Design review: a minibinder against a winged helix-turn-helix transcriptional regulator

The starting design is a 75-residue minibinder that lays two helices across a mostly helical surface of its target, a winged helix-turn-helix transcriptional regulator.

Target sequence: MNTDVFAAVANPTRREILEAVRDEPRSVTELTALFDLSRPAVSEHLRILRLAGLVREEPQGQRRIYHLEPAPLAELGEWLHPFERYWRDRLGDLARTLDDITEPDTEAQPDTATEHETRPRNGDQR

Starting design: MSRLERKRLELRREVERLQRELDAHIAAYIAAAEIDPVLATLRSIEFFEKMARRGERLEGKVRDFVAEVEAAAAQ

Modelled complex:
Amino acid sequence: MNTDVFAAVANPTRREILEAVRDEPRSVTELTALFDLSRPAVSEHLRILRLAGLVREEPQGQRRIYHLEPAPLAELGEWLHPFERYWRDRLGDLARTLDDITEPDTEAQPDTATEHETRPRNGDQR
Amino acid sequence: MSRLERKRLELRREVERLQRELDAHIAAYIAAAEIDPVLATLRSIEFFEKMARRGERLEGKVRDFVAEVEAAAAQ
């Protein structure tokens, strides 16, 4: 497991930056405009992404253009299978718990309302 | 139907909804990964972040409901 990649993508802003760079290569100036971030903030995000191997720099005159490196993200996708099983199991447990409570024995409810239909409907829970 | 049974059914529907969303996400991920594995991965990260929050909230609701049922069972 590559912890640098996990740490880099844990931040939602860095994921949005990756998506923008995936759409097309971007300069720091373009990213500051897209995300309404200060230039130092964008540069720090890009540094983290670059050190994790998720982007690379290409010099273009006095500007640096950032390109997506797709392989580490593709590898990360393979690590998402445990999360599917984890939640599938937990949701199944919740369903079983609720199904096992089909008729609480403590509910000696006053179902005597069968006396008359004139009783207003109560418990509109919408 | 009793208030407790109505609440149980509401929670059961919430569980079913999350189960359907998980199934739909996995199908969408598989289809998207053939075309653009990077985007598919980013979307899946977002999905599981949301699932964690929603799933944990629902677990709390079910836990509270179980406590309510147990309290009703006590004298």

Binder helix 1 runs along the target from Glu84 to Thr102. Helix 2 begins near target Arg15, Glu19 and Leu73, then passes target Trp87, Leu94 and Leu98. All structures and binding outcomes here are computed, with no measurements behind them. Each round mutates the reference, meaning the best design so far. Residues belong to the binder unless marked as the target's.

1. With Ile26→Val + Ala52→Gly + Glu56→Arg, the binder is predicted to bind much as before. The shorter Val26 still reaches target Glu84, and position 52 still only grazes target Trp87. Arg56 rests against that tryptophan as the glutamate does, suggesting that charge matters little there. The starting design remains the reference.

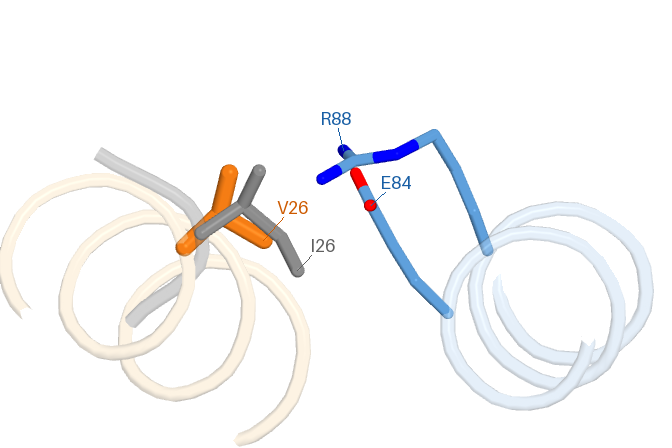
Ile26→Val beside target Glu84 and Arg88, with the old side chain gray, the new one orange and target residues blue. The close-ups each come from a single predicted structure, whose polar contacts are dashed; the text follows the consensus of the predictions, so the two can differ.

2. Compared with the reference, Ile26→Val + Val38→Ala + Glu46→Asn shows a gain in predicted affinity. Asn46 hydrogen-bonds to target Arg15, which the glutamate only brushes. Ala38 gives up target Leu68 but keeps Pro70 and Leu73, and Val26 stays against target Glu84. The hydrogen bond is a plausible cause, though it is not tested alone. All three mutations carry forward.

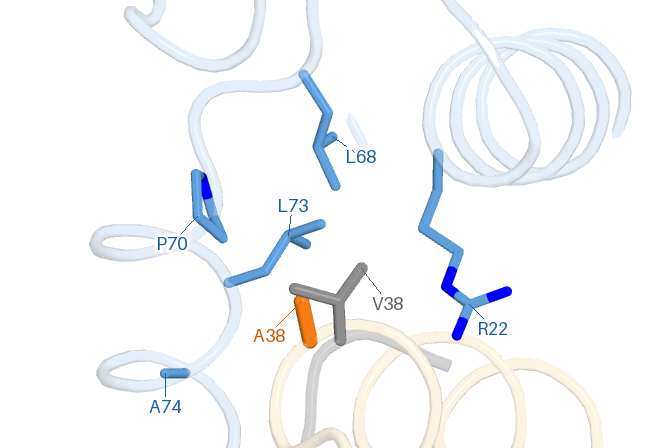
Val38→Ala among target Arg22, Leu68, Pro70, Leu73 and Ala74.

3. The Tyr29→Thr + Leu39→Glu variant is modelled as binding more weakly than the reference. Thr29 loses the tyrosine's faint contact with target Gly77 and His81. Position 39 trades packing against target Glu19 for a salt bridge to target Arg22. Placing a carboxylate near the acidic Glu19 may cost more than the bridge returns. Neither mutation is kept.

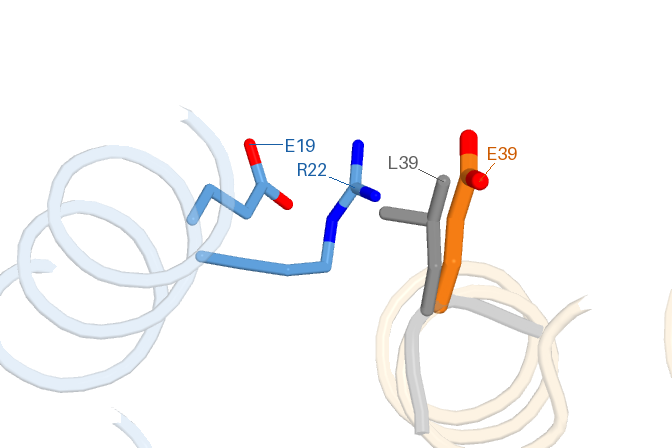
Leu39→Glu with target Glu19 and Arg22.

4. For Gln19→Glu + Val26→Thr + Ala40→Ser + Met51→Arg, predicted affinity is about level. Glu19 keeps target Leu91, Thr26 only skims target Glu84 and Arg88, and position 40 stays off the interface. Positions 22, 51 and 56 lose their packing against target Trp87 while Ala52 gains it, so the contacts do not readily explain the tie. The reference stands.

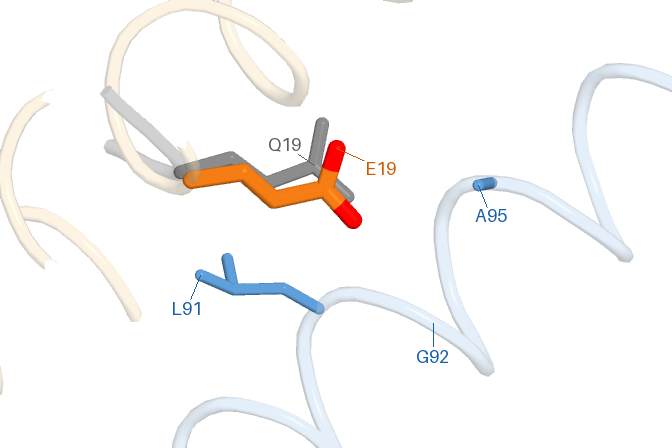
Gln19→Glu near target Leu91, Gly92 and Ala95.

5. With Leu22→Ile + Ile45→Leu, computed binding goes up. Ile22 keeps target Trp87 and Arg88 but lets go of Glu84. Leu45 meets target Val9, Arg15 and Leu80, just as the isoleucine does, and Ala52 settles against target Trp87. Leucine's shape and greater helix propensity may suit position 45, but the effects are not separated. Both mutations enter the reference.

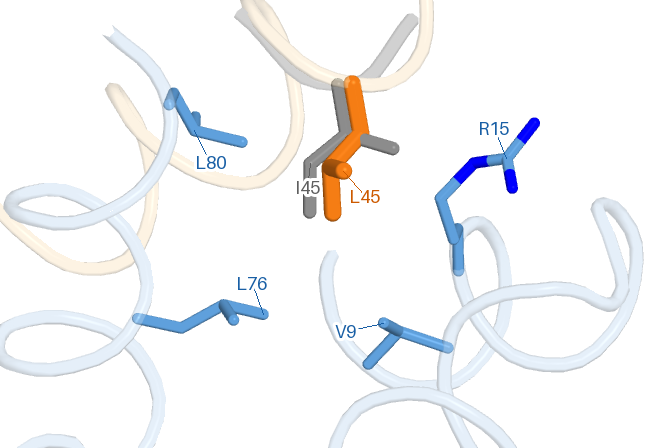
Ile45→Leu among target Val9, Arg15, Leu76 and Leu80.

6. Modelled next is Ile22→Leu + Leu39→Glu + Ala52→Leu + Glu59→Val, which appears to impair binding. Leu22 regains target Glu84, but Leu52 hardly reaches target Trp87 and Val59 forfeits the salt bridge to target Arg90. Glu39 again pairs with target Arg22, while Arg43 loses its bridge to target Glu19. Disrupted charge pairing is a reasonable reading, and the set is dropped.

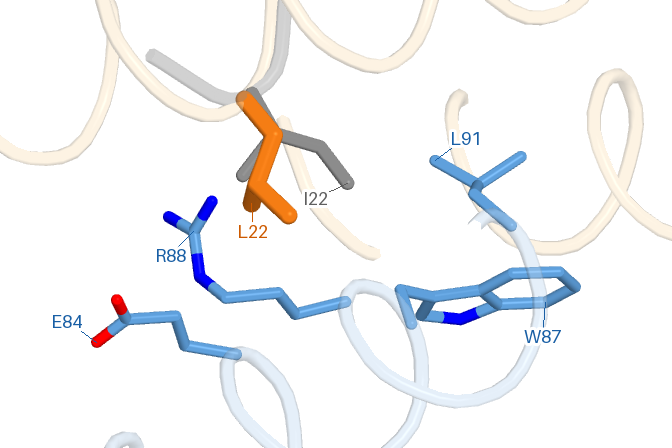
Ile22→Leu beside target Glu84, Trp87, Arg88 and Leu91.

7. With Glu16→Asp + Ala38→Val + Thr41→Ile + Ala52→Gly, the binder is expected to bind far less tightly. Ile41 lacks threonine's hydroxyl and loses both the backbone hydrogen bond and the packing at target Leu73, the likeliest cause. Val38 recovers target Leu68, Gly52 loosens from target Trp87, and position 16 stays out of contact. None is retained.

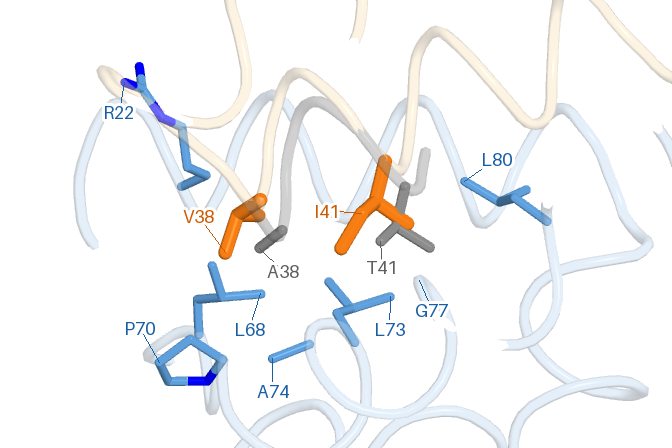
Thr41→Ile and Ala38→Val near target Leu68, Pro70, Leu73, Ala74, Gly77 and Leu80.

8. Against the reference, Glu16→Ser + Met51→Leu + Ala52→Gly + Glu56→Phe shows essentially no change in predicted affinity. Leu51 and Phe56 lie against target Trp87 like their predecessors, Gly52 eases away from it, and position 16 remains clear of the target. The tryptophan seems to accept varied neighbours. The reference is unchanged.

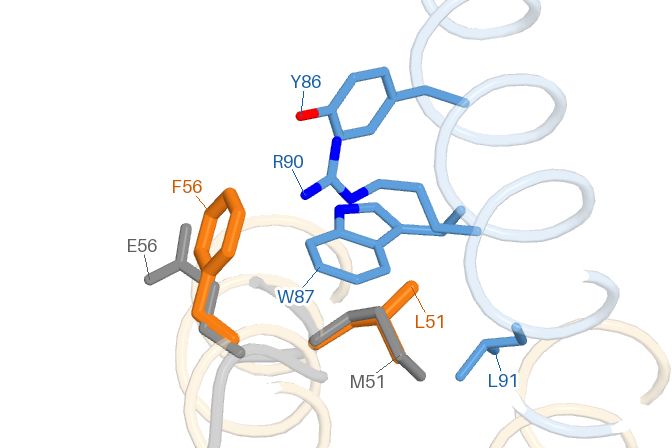
Glu56→Phe and Met51→Leu with target Tyr86, Trp87, Arg90 and Leu91.

9. The Ile22→Leu + Ser44→Ala + Met51→Leu + Glu56→Phe variant is predicted to bind tighter than the reference. The contacts do not show why. Position 22 keeps target Trp87 and Arg88, position 44 still grazes target Leu80, and positions 51 and 56 stay on target Trp87, which Glu59 leaves. Leu22 and Ala44 might stabilize their helices, but neither is isolated. All four carry forward.

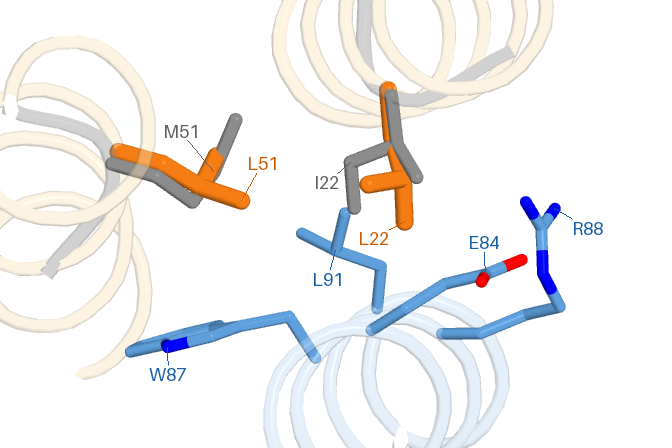
Ile22→Leu and Met51→Leu by target Glu84, Trp87, Arg88 and Leu91, with the old binder laid onto the new pose.

10. For Glu16→Ser + Ile30→Arg + Ala52→Gly, computed affinity is flat. Positions 16 and 30 make no lasting target contact before or after, which probably explains their tolerance. Gly52 again slackens against target Trp87, and Val15 loses target Leu91, at no evident cost. The reference stays.

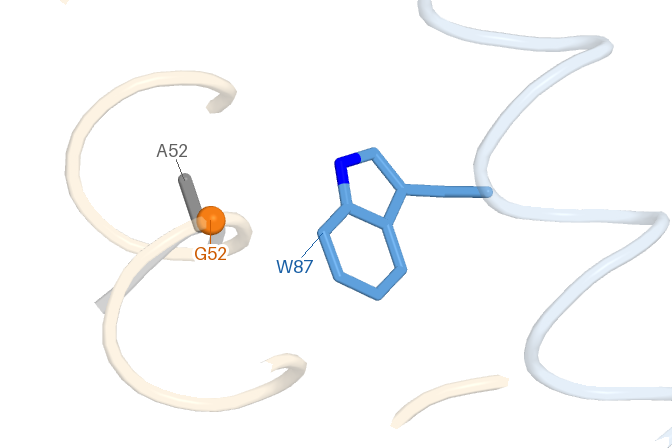
Ala52→Gly next to target Trp87.

11. With Val15→Pro + Val26→Phe + Leu39→Ile, predicted binding falls sharply. Where Val15 nestles among target Leu91, Leu94 and Ala95, proline only brushes target Leu94 and Leu98. Phe26 extends beyond target Glu84 to Arg88 and Leu91, and Ile39 keeps leucine's partners. The binder shifts, and Arg8 loses target Leu98. Proline probably distorts helix 1, though the bulky ring could also displace it. The set is discarded.

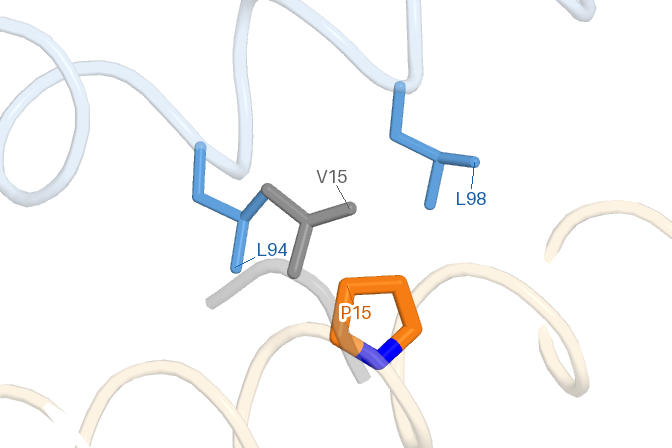
Val15→Pro near target Leu94 and Leu98, with the old binder overlaid on the new pose.

12. In the model, Phe48→Asn + Gly55→Tyr appears to weaken binding. Asn48 swaps the ring's packing against target Phe83 and Glu84 for a hydrogen bond to target Trp87. Tyr55 covers target Trp87, Arg90 and Leu94, where glycine offers almost nothing, but Phe56 loses that tryptophan and Glu59 its bridge to that arginine. Lost aromatic packing and crowding could both contribute. Neither mutation stays.

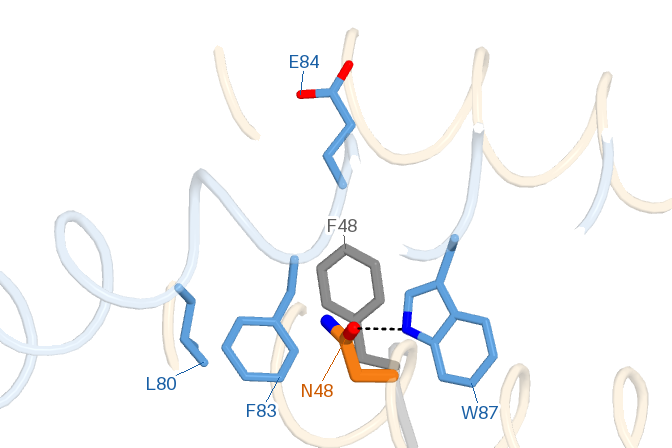
Phe48→Asn among target Leu80, Phe83, Glu84 and Trp87.

13. With Val15→Thr + Leu42→Val + Leu45→Lys + Phe48→Met, the binder is expected to bind much more weakly. Val42 loses target Leu18, Glu19 and Leu73, and Lys45 abandons target Val9, Arg15, Leu76 and Leu80 for Phe6. Thr15 retains only target Ala95, Met48 keeps the ring's partners, and the pose moves. Lysine probably fits poorly in a largely hydrophobic site beside an arginine, and the other losses may add to the damage. The reference holds.

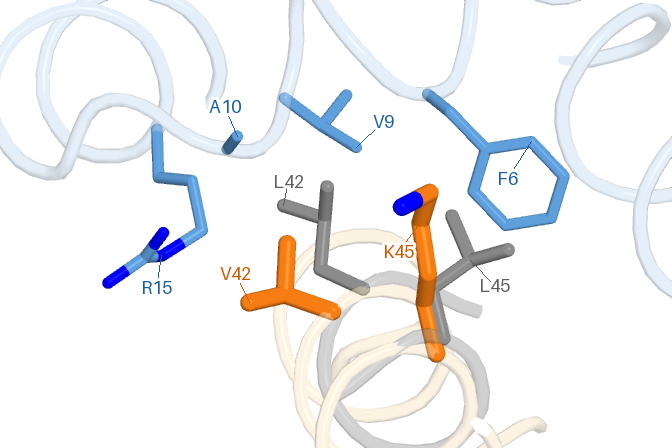
Leu42→Val and Leu45→Lys by target Phe6, Val9, Ala10 and Arg15, with the old binder superimposed on the new pose.

14. Relative to the reference, Leu11→Ala + Leu18→Met + Phe65→Leu shows about the same computed affinity. Ala11 still meets target Leu98, and Met18 target Leu91. Leu65 keeps target Ile101 but releases Leu98, while Val15 loses target Leu94. This stretch seems forgiving about the size of nonpolar side chains. Nothing is adopted.

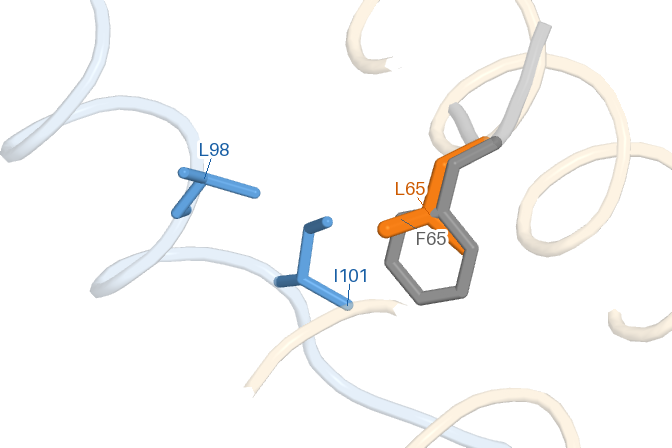
Phe65→Leu beside target Leu98 and Ile101.

15. The Ala38→Ile + Ala44→Arg + Leu45→Gln + Val69→Glu variant is predicted to bind far more weakly. Positions 38, 45 and 69 keep their partners, and position 44 goes from grazing target Leu80 to a salt bridge with target Glu84. However, Gln45 puts a polar amide among mostly nonpolar residues, and Thr41 loses its hydrogen bond and packing at target Leu73. Either could underlie the drop, and the set is rejected.

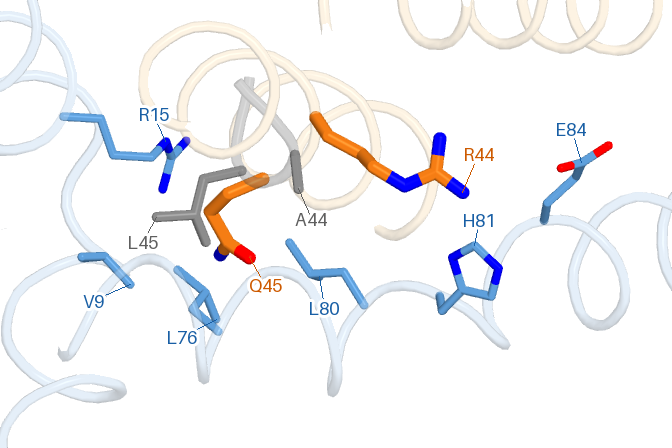
Leu45→Gln and Ala44→Arg with target Val9, Arg15, Leu76, Leu80, His81 and Glu84.

16. With Arg8→Glu + Leu18→Glu, predicted binding stays about where it is. Glu8 gives up the hydrogen bond to the target's Leu98 backbone and the salt bridge to target Asp99, while Glu18 still lies against target Leu91. New packing of Val62 against target Thr97 and Val66 against target Ile101 may compensate. The reference is kept.

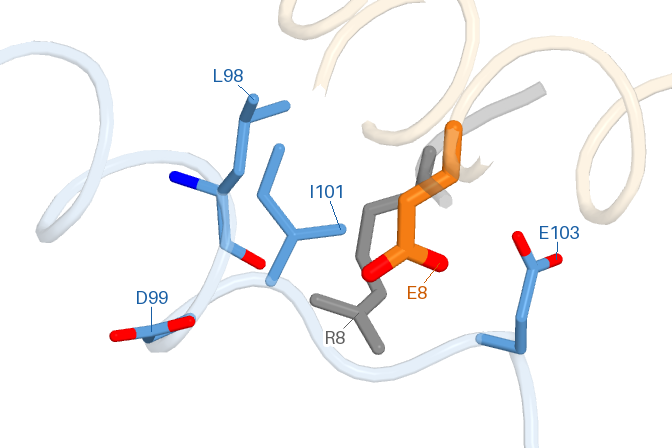
Arg8→Glu near target Leu98, Asp99, Ile101 and Glu103.

The best design comes from round 9. It has a confidently modelled interface and is predicted to bind far better than the start. Position 22 is back to leucine, so the net change is Ile26→Val + Val38→Ala + Ser44→Ala + Ile45→Leu + Glu46→Asn + Met51→Leu + Glu56→Phe.

Final design: MSRLERKRLELRREVERLQRELDAHVAAYIAAAEIDPALATLRALNFFEKLARRGFRLEGKVRDFVAEVEAAAAQ

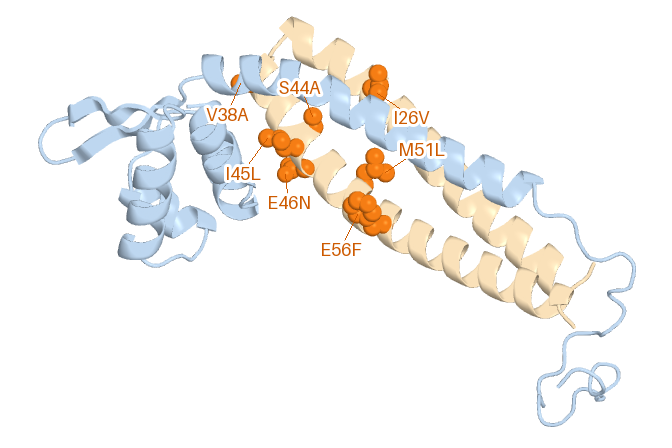
The final complex, with the target pale blue, the binder pale orange and side chains that differ from the start as orange spheres.

Because every round combines mutations, preferences at single positions are inferences. The predictions most consistently favor a well-seated start to helix 2: Thr41 hydrogen-bonded to the target's Leu73 backbone, Leu42 against target Leu18 and Leu73, and Leu45 among target Val9, Leu76 and Leu80. Around this core, the best design has a small Ala38, a nonpolar Leu39, and Asn46 and Glu49 as polar partners for target Arg15. Farther along, the models favor aromatic Phe48 against target Phe83, acidic Glu59 paired with target Arg90, and a compact hydrophobic Val15 near target Leu94 and Ala95.

The predictions disfavor variants with polar or charged residues at 45, glutamate at 39, proline at 15, or no hydroxyl at 41. They leave more freedom at positions 8, 11, 18, 19, 51, 56 and 65, and at the noncontacting 16 and 30. Variants that gain a salt bridge or hydrogen bond while giving up established packing repeatedly fare worse in the models, so preserving that packing comes first.